User: How can a nanobody grip a site that mixes charged helix side chains, hydrophobic patches and strand backbone in need of hydrogen-bond partners? The target is a DUF2845 domain-containing protein from Pseudomonadota.

Target: MPILFCVAIVSVAHAQGRSLPAGALREGTLANEKLIRDAKIGVAAKVAVLGCSKPETLQPFVLAAPTGKIGSRHWKEQWVIGGCGKTYPITIDFMEDGQNAAIWTIRDR

Starting nanobody: QVQLVESGGGLVQAEGSLRLSCLVSGDNVNFFFAGWYRQAPGKQREFVARIINSGRTEYADSVRGRFTISKDNSKKTLYLQMGSLQPEDTAVYYCRLDQFLDYWGQGTQVTVSS

Reply: It must match charge, shape and backbone geometry together. All structures and binding outcomes here are computed, not measured. Numbering is sequential along each chain, with no antibody scheme, and each mutant is compared with the parent, the best design so far.

User: What does R50N/N53Y do in CDR2?

Reply: Computed binding goes down sharply. In the parent, R50 forms a salt bridge with target E33, and N53 hydrogen-bonds to target E27. The mutant cannot be placed reliably, so its contacts are unknown and neither swap can be singled out.

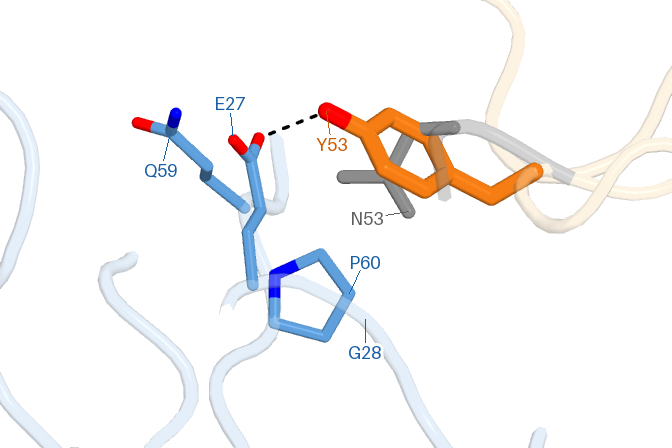
N53Y near target E27 and G28, with the old side chain gray, the new one orange and target residues blue. Throughout, dashed lines are the polar contacts of just the one model drawn; the discussion ignores those that don't recur across predictions.

User: And N30A/Q99N?

Reply: The modelled interaction gets weaker. The parent's N30, in CDR1, hydrogen-bonds to the backbone of target L58, while Q99, in CDR3, pairs backbone to backbone with target T57 and L58. Disturbing both loops may loosen that strand's attachment, though the mutant's pose is uncertain.

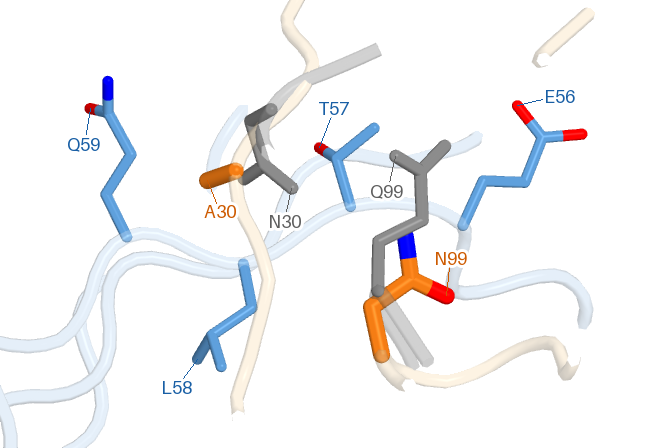
Q99N and N30A beside target T57 and L58.

User: What about F32L/Q99R?

Reply: It is predicted to impair binding. Leucine keeps F32's contacts with target I36, L58 and P60, but loses T29. Arginine rests against target T57 without Q99's backbone pairing, and binder N30 loses its hydrogen bond too. Those missing bonds may explain the decline.

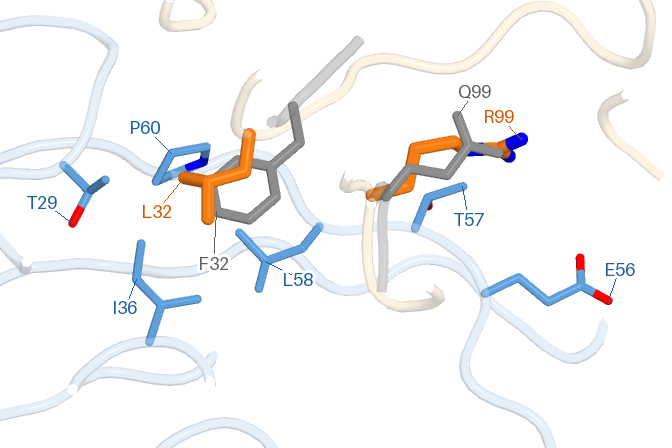
F32L and Q99R among target I36, T57, L58 and P60.

User: How does F33V/S54A fare?

Reply: It comes out about level in the prediction. Valine only grazes target E33 and I36, where F33 packs, and alanine gives up S54's faint contact with target E27 and G28. The contacts don't explain why less packing costs so little.

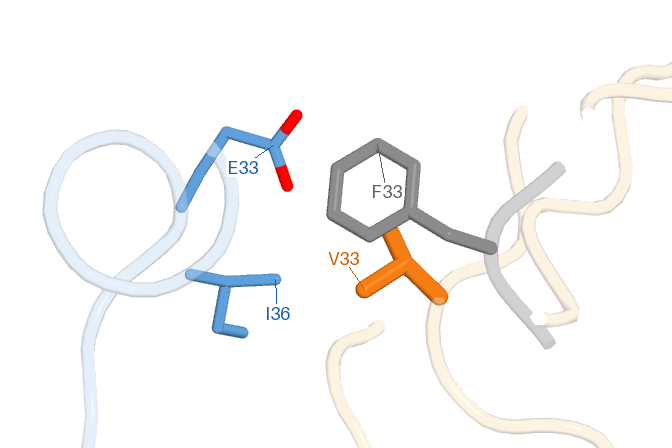
F33V beside target E33 and I36.

User: What happens with N30G/S54H?

Reply: Computed binding goes up, making this the parent. G30 now uses its own backbone to bond with that of target L58, while H54 merely brushes target T29 and A31. The pose shifts, bringing binder N28 and V29 onto target T57. Binder Q99 trades its strand pairing for a backbone hydrogen bond to target K40, and binder R96 loses its salt bridge with target E33. Glycine's flexibility may let CDR1 settle along the strand, but its effect isn't isolated.

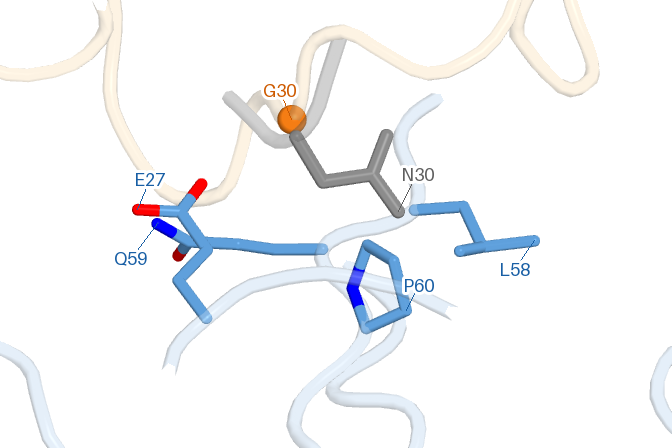
N30G near target L58 and Q59, with the old binder laid onto the new pose.

User: What about reversing a charge with R50E?

Reply: Predicted binding hardly changes. A salt bridge with target E33 becomes a like-charge encounter, but binder E58 no longer sits near that same glutamate. One repulsion may replace another, and the bridge appears dispensable here.

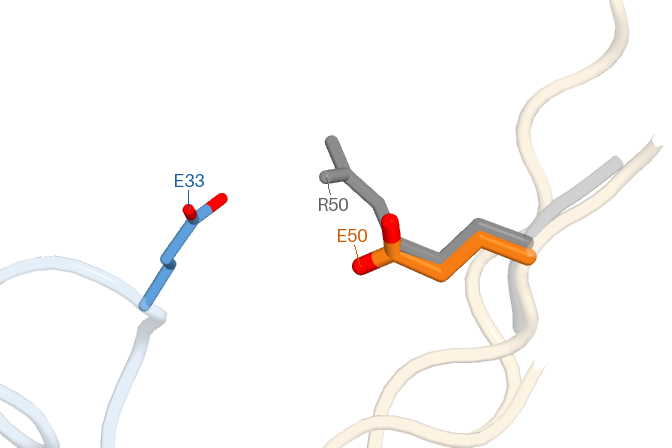
R50E beside target E33.

User: And N28K/Y103N?

Reply: This pair is expected to reduce affinity greatly. Both parent residues hold target T57, N28 through a backbone hydrogen bond and Y103 through packing. No dependable pose emerges for the mutant, so a lost grip there is only an inference.

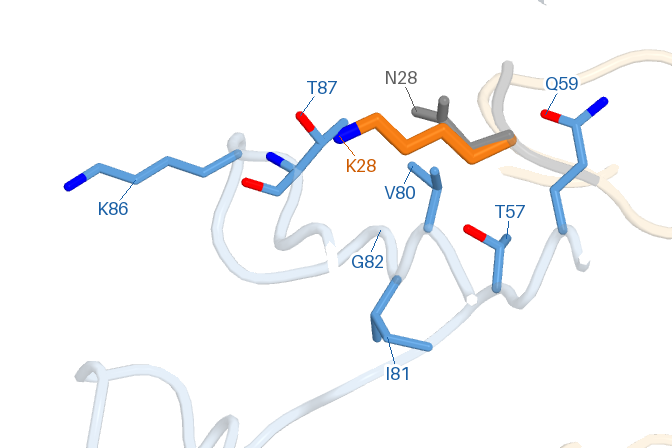
N28K near target T57 and Q59, with the mutant laid onto the parent's pose.

User: What does F32L do alone?

Reply: The modelled interaction holds steady, and the parent stays. Leucine covers target I36 and L58 as phenylalanine does, and adds P60, so this hydrophobic patch seems not to need a ring. That casts suspicion on Q99R in the earlier pair, although the parent differs.

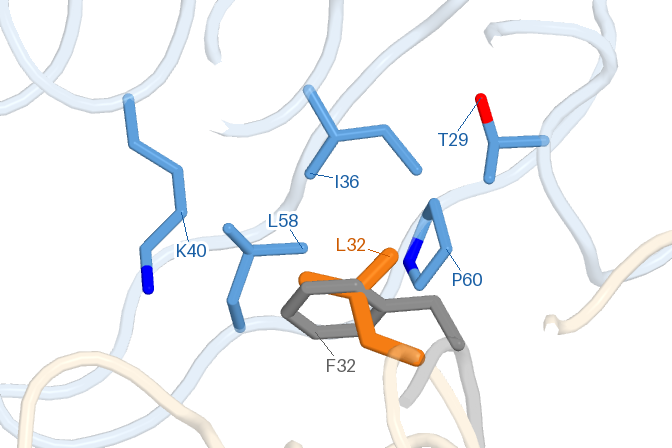
F32L among target I36, L58 and P60, with the old binder laid onto the new pose.

User: How about N53S?

Reply: It is predicted to improve binding and is carried forward. Where asparagine leans on target T29, serine hydrogen-bonds to the backbone of target A31. Binder F33 also gains packing against target R37, and binder I52 against target E33. The shorter polar side chain probably lets CDR2 sit more snugly.

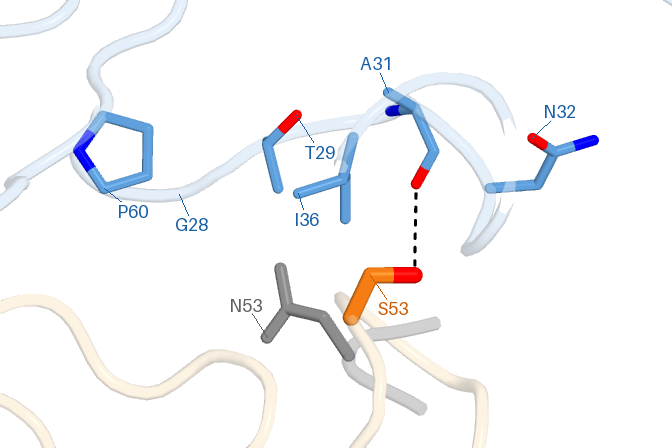
N53S near target T29 and A31.

User: What comes of F31Y/I52V?

Reply: The mutant falls behind in the prediction. Neither ring at binder position 31 makes a lasting target contact, while valine, one carbon shorter, loses I52's packing on target E33. Binder N28 also loses its pairing with target L58. These losses may outweigh a new salt bridge from binder D98 to target K40.

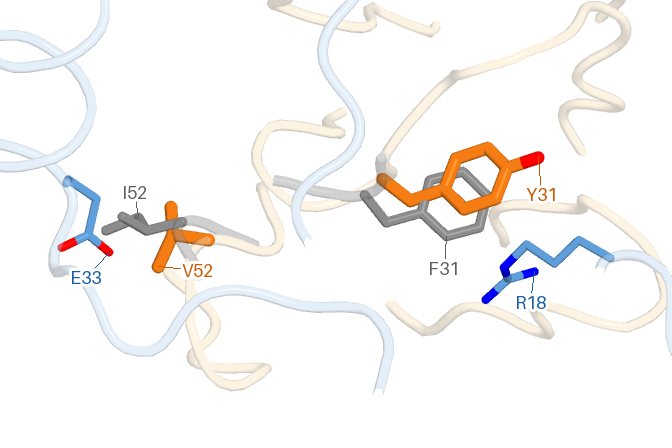
I52V and F31Y with target R18 and E33.

User: And Q99S?

Reply: Computed binding is essentially unchanged, so Q99 stays. Serine keeps the hydrogen bond to the backbone of target L58 but drops the contacts with T57 and K40. Binder D98 and F100 form bonds to that lysine instead, which may compensate.

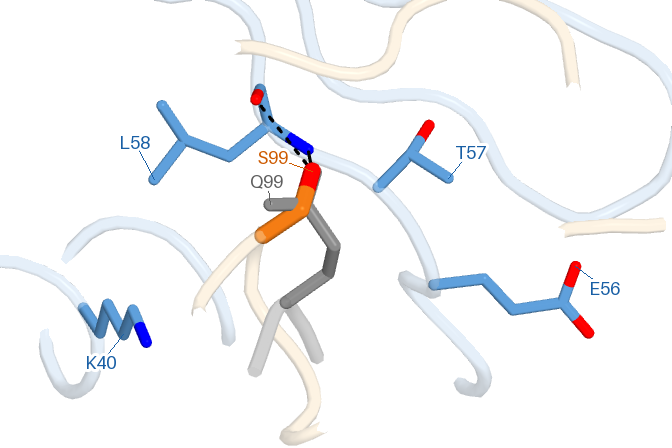
Q99S near target K40, T57 and L58.

User: What does V29P/D98N do?

Reply: The modelled interaction gets much weaker. Proline keeps valine's contact with target T57 and adds Q59, but binder N28 and G30 lose their backbone bonds to that strand. N98, like the aspartate, only skims target K40. Proline's rigid ring plausibly distorts CDR1, though the swaps aren't separated.

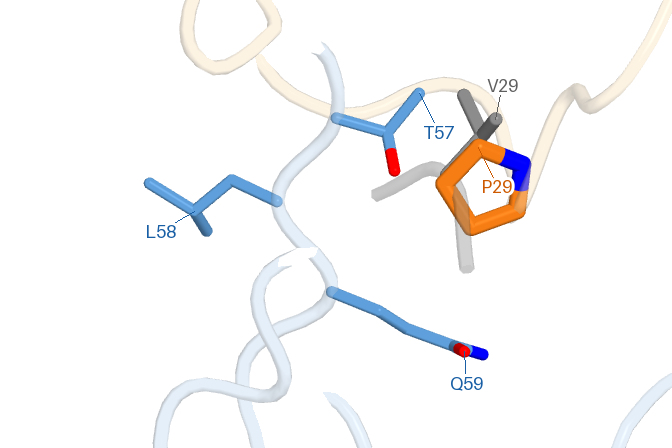
V29P along target T57, L58 and Q59.

User: How does D27E/Y103V compare?

Reply: It comes out far behind in the prediction. Either acid at binder position 27 scarcely reaches target T57, whereas valine abandons Y103's packing there, and binder N28 unpairs from target L58. Both mutants replacing Y103 fare badly, suggesting its large ring matters, but each carries another swap.

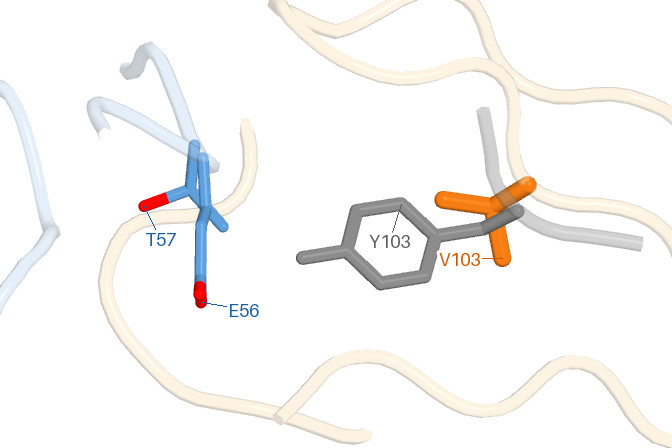
Y103V beside target E56 and T57.

User: What about I52Y?

Reply: Computed binding drops steeply. Tyrosine makes only glancing contact with target E33, where isoleucine packs, and binder F33 comes away from target I36 and R37. The bulky ring may disturb how neighboring residues meet the helix.

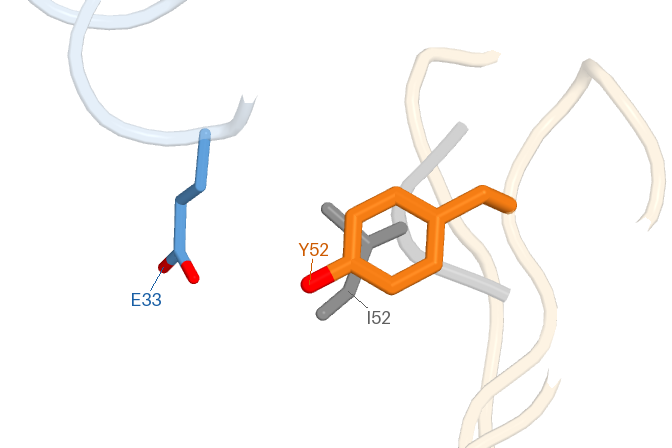
I52Y beside target E33.

User: And H54L/D98E?

Reply: This pair is expected to enhance affinity and becomes the parent. Histidine hardly meets target T29, but leucine lies across R26, G28, T29 and L30 and pairs with T29's backbone. The longer E98 exchanges a faint contact with target K40 for a salt bridge with R37. Nonpolar packing, charge pairing or both could be responsible.

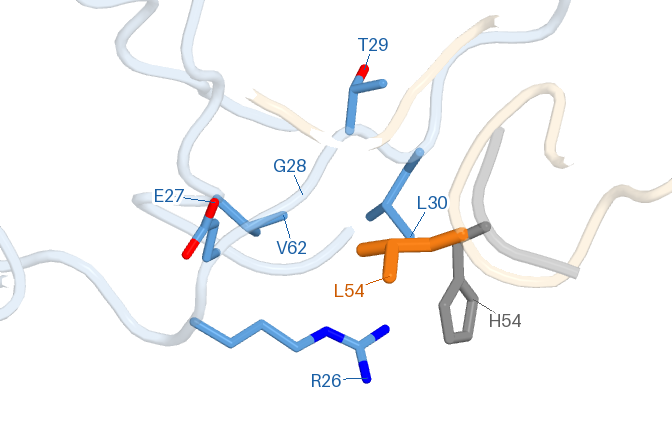
H54L against target R26, G28, T29 and L30.

User: What happens with N28S/I52Y?

Reply: It is predicted to impair binding. S28 preserves the backbone bonds to target T57 and L58, and here tyrosine does pack against target E33. However, binder R50 loses its salt bridge with that glutamate, and binder S53 its packing on target T29. Again, tyrosine seems to unsettle its neighbors, though N28S may contribute.

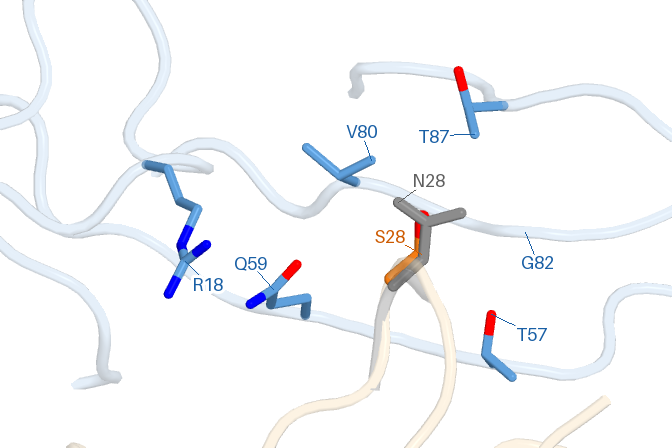
N28S near target T57 and Q59.

User: Which design is best overall?

Reply: The one carrying N30G/N53S/S54L/D98E, with position 54 changing by way of histidine. Its predicted binding is far stronger than the starting nanobody's, and its interface is modelled with confidence.

Final nanobody: QVQLVESGGGLVQAEGSLRLSCLVSGDNVGFFFAGWYRQAPGKQREFVARIISLGRTEYADSVRGRFTISKDNSKKTLYLQMGSLQPEDTAVYYCRLEQFLDYWGQGTQVTVSS

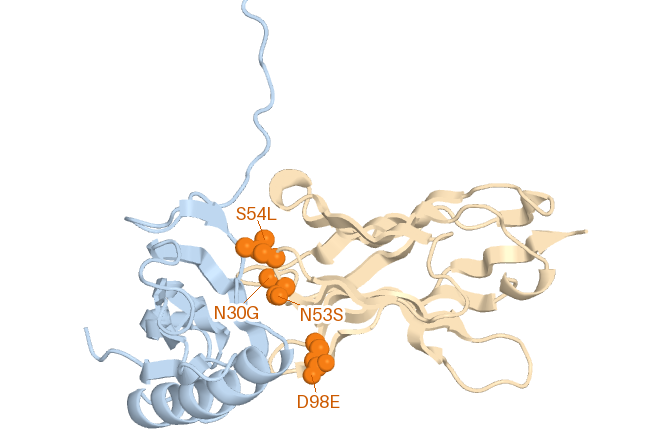
The whole final complex, with the target pale blue, the binder pale orange and side chains that differ from the start as orange spheres.

User: So what does this target want from a binder?

Reply: The predictions favor backbone pairing along target E56 to L58, supplied by binder N28, G30, F100 and L101, with V29 and Y103 against target T57. Glycine appears to suit position 30, and either glutamine or serine serves at 99.

Hydrophobic packing surrounds those bonds. Binder position 32 takes phenylalanine or leucine over target I36, L58 and P60. Binder F100 nestles among target K40, A44, L58 and I81, although no mutant tests it.

In CDR2, the predictions favor isoleucine at 52, a small hydrogen-bonding serine at 53 and leucine at 54. That leucine comes paired with glutamate at binder position 98, which reaches target R37. Salt bridges to target E33 seem more negotiable.

The predictions argue against tyrosine at binder position 52 and, less certainly because the swaps come in pairs, against proline at 29, arginine at 99 and small residues at 103.